# Varying an antibody against a Bacillales decarboxylation protein

An aspartate stands out at this site, a negative charge in a cysteine-bearing loop flanked by two tryptophans. It belongs to the target, a vanillic acid non-oxidative decarboxylation protein from Bacillales, and the binder is an antibody Fv. All structures and binding outcomes here are computed, not measured.

Target sequence: MEYYKNKVSWCPICDQGWIEIIKHKNTKELFVWCSECESCWEHPLSSSQKMKAGSIFATDGQIEEPTDPEIQLMKWSNYILKT

Starting heavy and light chains: VH: QVQLQQPGTELVNPGASLKMSCKTSGYSIILGSIHWVKQTPGQGLEWIGAIFPNIGFISYSQKFKGKATLTTDTSSSTAYMQLSSLTSEDSAVYYCARNDERNKQYWGQGTSVTVSS VL: QIVLTQSPSSLAVSVGEKVTLSCKSSQSVLLEAKNGDLLAWYQQKSGRSPKLLLHWASTRASGVPDRFTGSGSGTDFTLTISSVKAEDLAVYYCQQGLNGVYTFGGGTKLEIK

The predicted pose of the binder on its target:
């Protein structure tokens, strides 16, 4: 039931969902996205600098949940919000 | 339960500045956004701006740039809006509000500001 | 700046009647990443804070009755109340939030005869 497992910030594009760490299914690369509006960024901090994330960086549903070791390897664990 | 608490009334002199508060409870202020909205009696709603404390992002309506300043104090879970150089046109009710996940939205009760002569 | 124009400015109807309120945007409010319109509808009763009715043009907020429906896309949007109740006496506003800058429409005052 944890739909927002790896939350990093509240989405400034739509103001209606969380930005979370996610993995691209084909490339296996980690990025961040808002599942509510599907805006995407390359890094947890990039969302504050790219208010108008576009549809060109669309996932086309090719996402999967990253593992904790994958997040740690990227050194992104500290961006995850502690509720 | 999420609550946004605002003072009920403020009486201020023309030319002064006013810093009004929006105290949050039941939800960490750093985890979301706070919007500010003006409503003059007999007039509609006007969006002033929004602040996203976690990422340091602030957006203002063009009309309120230079008039309103949005800040937060995370240690007290309080958002603030400061209005500068007050005139009678600033007399209004001012709301703070935020969205939450799952189609929920929370509003303060509003602060009624009267700029006296 | 995106301007929202609401019509009519006011109307009066009887309980049980169907009401249709218009909101027209000066430019598209489509968020291309989602292919969805960043448009919301609010209800405000006298002396009260505004209440979110709909967002994404047609999605009801939590606890909003089924009689409130939203439709439209791009620049033309409609709020419909299928069977008005006495408690629906209010001013109704549309709002858009594209590009991080929000605007409200001028409102439609709904009176109950």

Numbering runs sequentially along each chain rather than following an antibody scheme. Each mutant is built on the current lead, initially the starting design.

## 1. Light-chain Leu31→Asp

Light-chain Leu31, in CDR-L1, packs against target Ile13 and Cys37. Leu31→Asp seems to diminish predicted affinity sharply. No reliable pose emerges, probably because a carboxylate gives up water without finding a partner on this nonpolar patch.

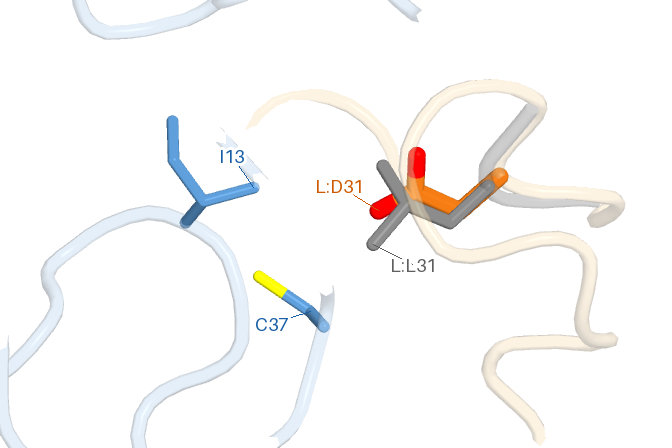
Light-chain Leu31→Asp is overlaid on the earlier pose near target Ile13 and Cys37, with the old side chain gray, the new orange and the target blue. Dashes in these pictures mark polar contacts in a single prediction; the text counts only contacts that most of the models share.

## 2. Heavy-chain Phe52→His

Heavy-chain Phe52, in CDR-H2, rests on target Trp10, Pro12 and Asp15. The Phe52→His variant is predicted to bind far less avidly than the current lead. Its placement is uncertain. A smaller, more polar ring presumably covers the tryptophan and proline less well.

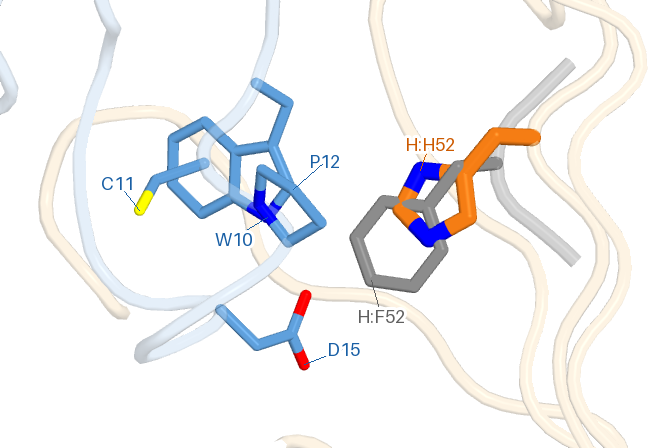
Heavy-chain Phe52→His is overlaid on the earlier pose near target Trp10, Pro12 and Asp15.

## 3. Heavy-chain Ser33→Gly and Asn99→Glu, light-chain Asn99→Tyr

Heavy-chain Ser33 (CDR-H1) and Asn99 (CDR-H3) both hydrogen-bond to target Asp15, while light-chain Asn99 (CDR-L3) grazes target Met51. With these substitutions, the binder may well bind much less avidly, by the prediction. No dependable complex forms. Losing donors and adding an acid beside Asp15 could explain this, though the effects are entangled.

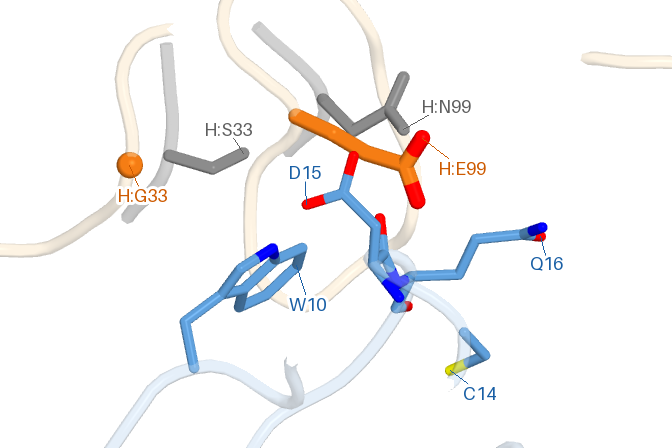
Heavy-chain Asn99→Glu and Ser33→Gly are overlaid on the earlier pose near target Trp10 and Asp15.

## 4. Heavy-chain Phe57→Lys

Heavy-chain Phe57, in CDR-H2, lies against target Pro12 and Met51. Phe57→Lys seems to cut predicted affinity steeply. The model settles on no clear pose. Lysine lacks the ring's broad nonpolar face and may also repel nearby target Lys50.

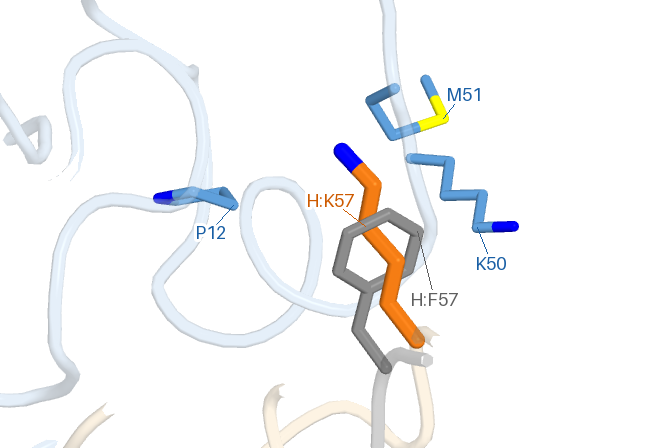
Heavy-chain Phe57→Lys is shown with target Pro12, Lys50 and Met51.

## 5. Heavy-chain Ser33→Val, Asn54→Tyr and Ile55→Phe

Heavy-chain Ser33 bonds to target Asp15. In CDR-H2, Asn54 skims target Val8, Ser9 and Leu81, and Ile55 contacts target Pro12 and Ser48. This variant is expected to bind far less avidly than the current lead. It cannot be placed reliably. Valine offers no side-chain donor, and two added rings may crowd the loop, but no cause is isolated.

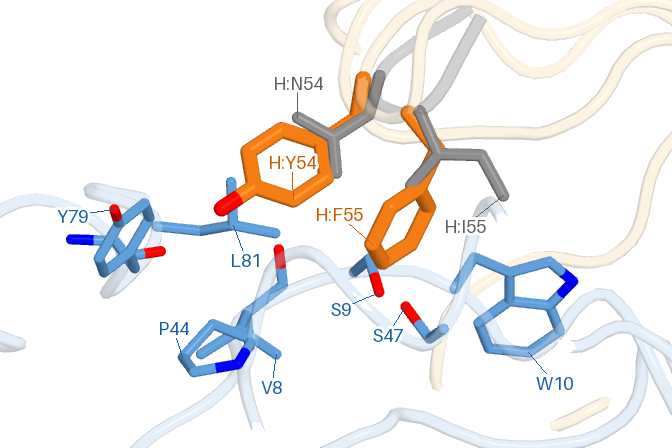
Heavy-chain Ile55→Phe and Asn54→Tyr are overlaid on the earlier pose near target Val8, Ser9 and Leu81.

## 6. Heavy-chain Ser33→Gly

Here only heavy-chain Ser33 changes, removing the hydroxyl that meets target Asp15. With Ser33→Gly, modelled binding may well be much weaker. The pose is again unresolved. This substitution alone could account for mutant 3, suggesting that the hydrogen bond matters, although glycine may also loosen the backbone.

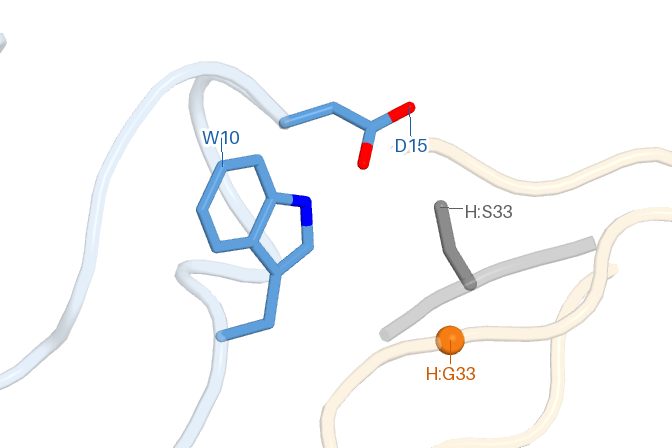
Heavy-chain Ser33→Gly is shown with target Trp10 and Asp15.

## 7. Heavy-chain Gly32→Ala and Phe52→Leu, light-chain Asn99→Leu

Heavy-chain Gly32 brushes target Trp10, Phe52 covers target Trp10, Pro12 and Asp15, and light-chain Asn99 just reaches target Met51. The combination seems to diminish computed affinity greatly. No convincing pose results. Leucine may be a poor stand-in for the flat ring, though the other substitutions could contribute.

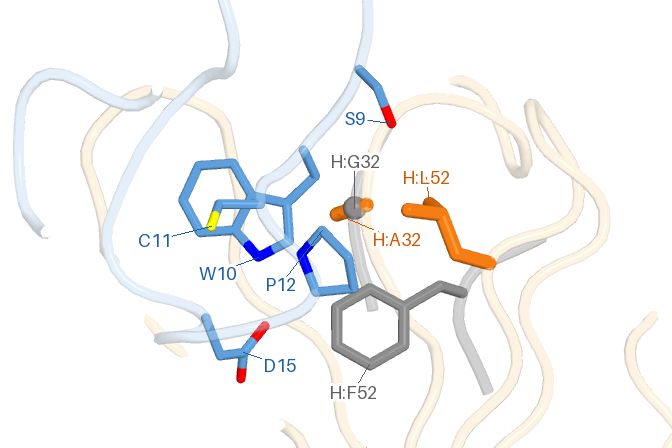
Heavy-chain Phe52→Leu and Gly32→Ala are shown with target Trp10, Pro12 and Asp15.

## 8. Heavy-chain Ser33→Thr, Ile55→Asn and Phe57→Trp

Heavy-chain Ser33 bonds to target Asp15, while Ile55 and Phe57 share target Pro12. The variant is predicted to bind much less avidly than the current lead. Its docking is indeterminate. Threonine keeps a hydroxyl, so its extra methyl or the altered packing around Pro12 may be responsible.

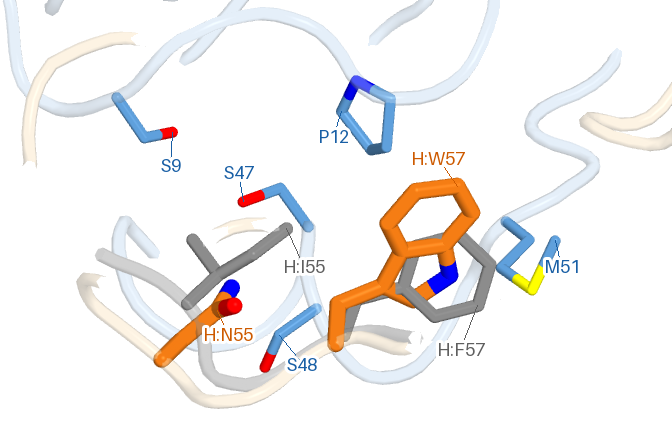
Heavy-chain Ile55→Asn and Phe57→Trp are overlaid on the earlier pose near target Pro12, Ser48 and Met51.

## 9. Light-chain Ala33→Ile

Light-chain Ala33, in CDR-L1, touches target Ser55. With Ala33→Ile, the binder is expected to bind about as before, and the current lead stays.

Isoleucine reaches target Ser39 as well as Ser55, but light-chain Lys34 loses its backbone hydrogen bond to target Cys37. Heavy-chain Phe57 trades target Met51 for Lys50, and His35 packs less on target Asp15. The position apparently has room, with gains and losses cancelling.

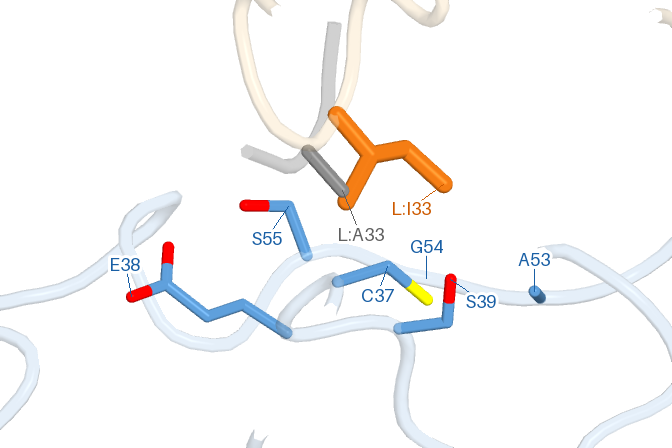
Light-chain Ala33→Ile is shown with target Cys37, Ser39 and Ser55.

## 10. Heavy-chain Gly32→Ser and Phe52→Tyr, light-chain Leu31→Asn

Heavy-chain Gly32 and Phe52 border target Trp10, and light-chain Leu31 covers target Ile13 and Cys37. These substitutions seem to reduce predicted affinity heavily. No trustworthy pose appears. Each adds polarity near nonpolar surface, consistent with mutants 1 and 2, but their separate costs are unknown.

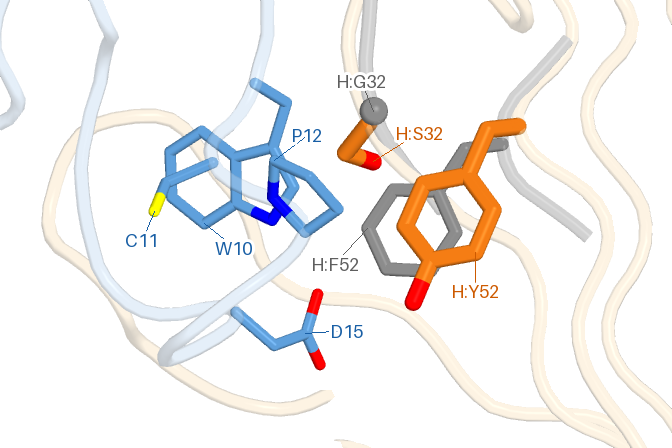
Heavy-chain Phe52→Tyr and Gly32→Ser are overlaid on the earlier pose near target Trp10 and Pro12.

## 11. Heavy-chain Arg102→Pro

Heavy-chain Arg102, in CDR-H3, makes only glancing contact with target Tyr3. The Arg102→Pro variant is predicted to bind more avidly than the current lead, and replaces it.

Proline packs against target Tyr4 and Trp10, and heavy-chain Asn99 now meets Trp10 too. Asn99 loses its bond to the Asp15 backbone, while heavy-chain His35 and Phe57 lose packing on target Asp15 and Met51, respectively. Proline's ring suits aromatic faces and may stiffen the loop, apparently outweighing these losses.

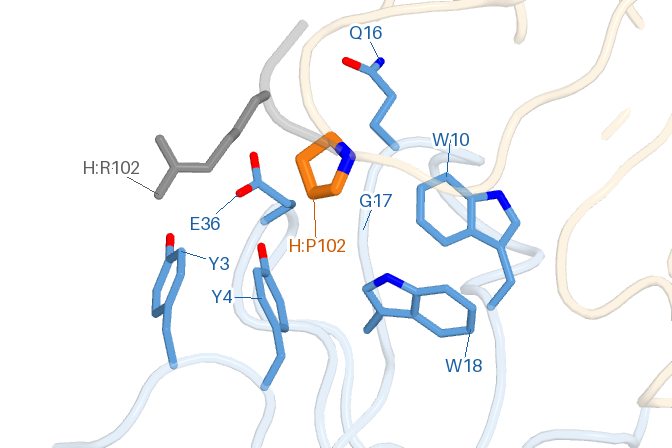
Heavy-chain Arg102→Pro is shown with target Tyr3, Tyr4, Trp10 and Trp18.

## 12. Heavy-chain Gly32→Phe

Heavy-chain Gly32 lies at the edge of target Trp10. With Gly32→Phe, modelled binding may well be far weaker. The complex has no well-defined pose. Alanine and serine also appeared in poorly scoring combinations, so the position may lack space or need glycine's backbone freedom.

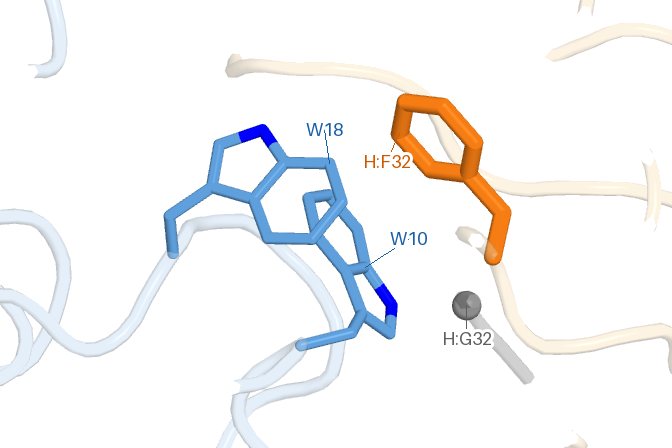
Heavy-chain Gly32→Phe is shown with target Trp10 and Trp18.

## 13. Heavy-chain Ile55→Leu, light-chain Ala33→Ile and Trp56→Ile

Heavy-chain Ile55 contacts target Pro12 and Ser48, and light-chain Ala33 now only skims the region around target Ser39 and Ser55. Light-chain Trp56, in CDR-L2, covers target Cys14, Gln16 and Cys37 and hydrogen-bonds to Gln16. The set seems to diminish predicted affinity.

Leu55 keeps the old contacts, Ile33 packs on both serines, and heavy-chain Pro102 gains target Trp18. Ile56, however, scarcely reaches target Glu36. Losing the indole is the likeliest cause, since Ala33→Ile was neutral earlier, but it is not tested alone.

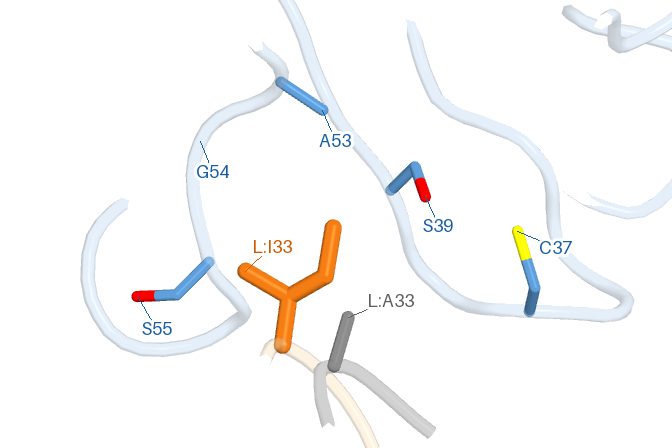
Light-chain Ala33→Ile is shown with target Cys37, Ser39 and Ser55.

## 14. Heavy-chain Asn54→Glu and Asp100→Val, light-chain Ala33→Pro

Heavy-chain Asn54 grazes target Val8, Ser9 and Leu81, and Asp100 (CDR-H3) grazes target Trp10 and Trp18. Light-chain Ala33 sits loosely by target Glu38, Ser39 and Ser55. This variant is expected to bind more avidly than the current lead, and all three substitutions carry forward.

Val100 and heavy-chain Pro102 pack on Trp18, Pro33 settles against Glu38, Ser39 and Ser55, and Glu54 stays peripheral. In the light chain, Leu31 gains target Cys14 as Leu38 loses it, Lys34 gains target Glu38, and His55 and Trp56 lose some interactions with target Gln16. Added nonpolar packing plausibly drives the gain, though no single substitution can be credited.

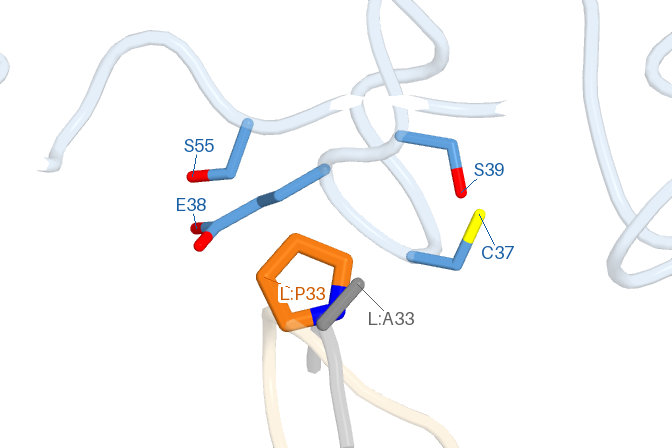
Light-chain Ala33→Pro is shown with target Cys37, Glu38, Ser39 and Ser55.

## 15. Heavy-chain Ser33→Glu

Heavy-chain Ser33 still hydrogen-bonds to target Asp15. With Ser33→Glu, the binder is predicted to bind far less avidly. No credible pose remains. Glutamate replaces a small donor with a larger acid, which probably both crowds and repels the aspartate.

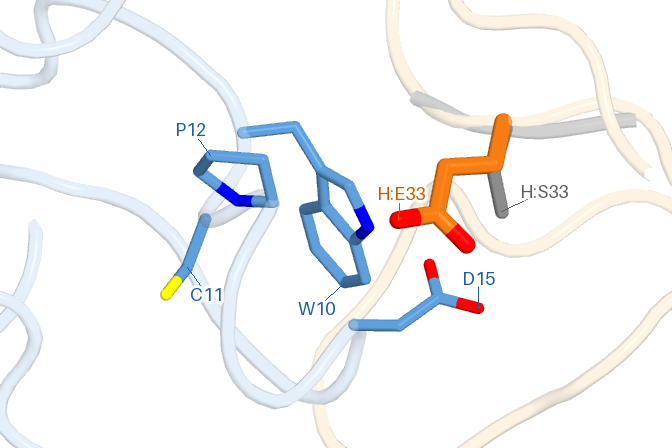
Heavy-chain Ser33→Glu is overlaid on the earlier pose near target Trp10, Pro12 and Asp15.

## 16. Heavy-chain Phe57→Leu and Asn99→Asp, light-chain Lys34→Ser

Heavy-chain Phe57 now rests on target Lys50, and Asn99 touches target Trp10 and bonds to Asp15. Light-chain Lys34 contacts target Cys37 and Glu38, with a backbone hydrogen bond to Cys37. The combination seems to diminish computed affinity severely. The binder cannot be positioned with confidence. Another acid beside Asp15 is a plausible cause, but the shorter side chains at the other two positions may contribute.

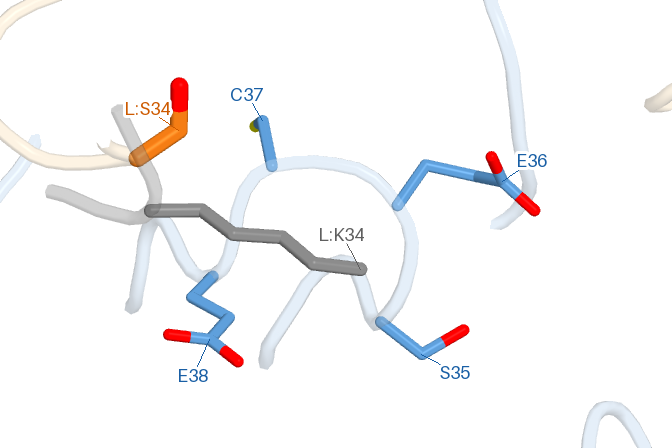
Light-chain Lys34→Ser is overlaid on the earlier pose near target Glu36, Cys37 and Glu38.

## What the predictions favor

The overall best design is mutant 14, carrying heavy-chain Asn54→Glu, Asp100→Val and Arg102→Pro with light-chain Ala33→Pro. It is predicted to bind far better than the starting design, with moderate confidence in the interface.

Final sequences: VH: QVQLQQPGTELVNPGASLKMSCKTSGYSIILGSIHWVKQTPGQGLEWIGAIFPEIGFISYSQKFKGKATLTTDTSSSTAYMQLSSLTSEDSAVYYCARNVEPNKQYWGQGTSVTVSS VL: QIVLTQSPSSLAVSVGEKVTLSCKSSQSVLLEPKNGDLLAWYQQKSGRSPKLLLHWASTRASGVPDRFTGSGSGTDFTLTISSVKAEDLAVYYCQQGLNGVYTFGGGTKLEIK

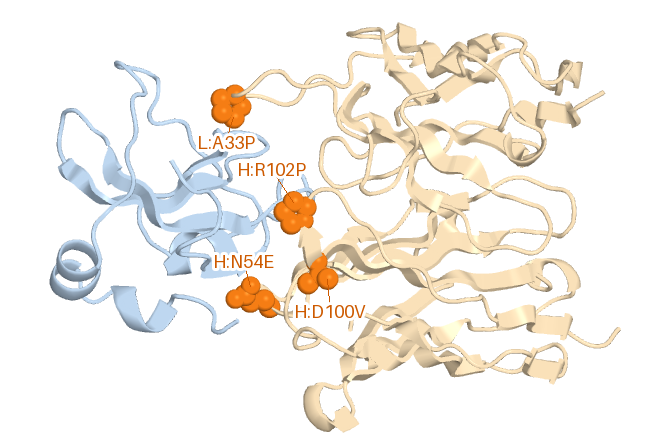
The final complex shows the target in pale blue, the binder in pale orange and the side chains that differ from the start as orange spheres.

Around target Asp15, the predictions favor neutral hydrogen-bond donors: heavy-chain Ser33, His35 and Asn99, and light-chain Tyr102. Nonpolar side chains suit the neighboring surface, with heavy-chain Phe52 on target Trp10 and Pro12, Ile55 and Phe57 extending toward target Lys50, and light-chain Leu31 on target Ile13 and Cys14. Light-chain Trp56 supplies both breadth and a donor across target Cys14, Gln16, Glu36 and Cys37, while Lys34 pairs its backbone with Cys37.

The modelled gains come where loose contacts become compact nonpolar ones. Heavy-chain Pro102 against target Tyr4 and Trp10 has the clearest support, while heavy-chain Val100 on target Trp18 and light-chain Pro33 near target Ser39 are supported only as part of a set. The predictions disfavor acids beside Asp15, loss of the heavy-chain Ser33 hydroxyl, bulk at heavy-chain Gly32, and polar or charged replacements for light-chain Leu31 and heavy-chain Phe52 and Phe57.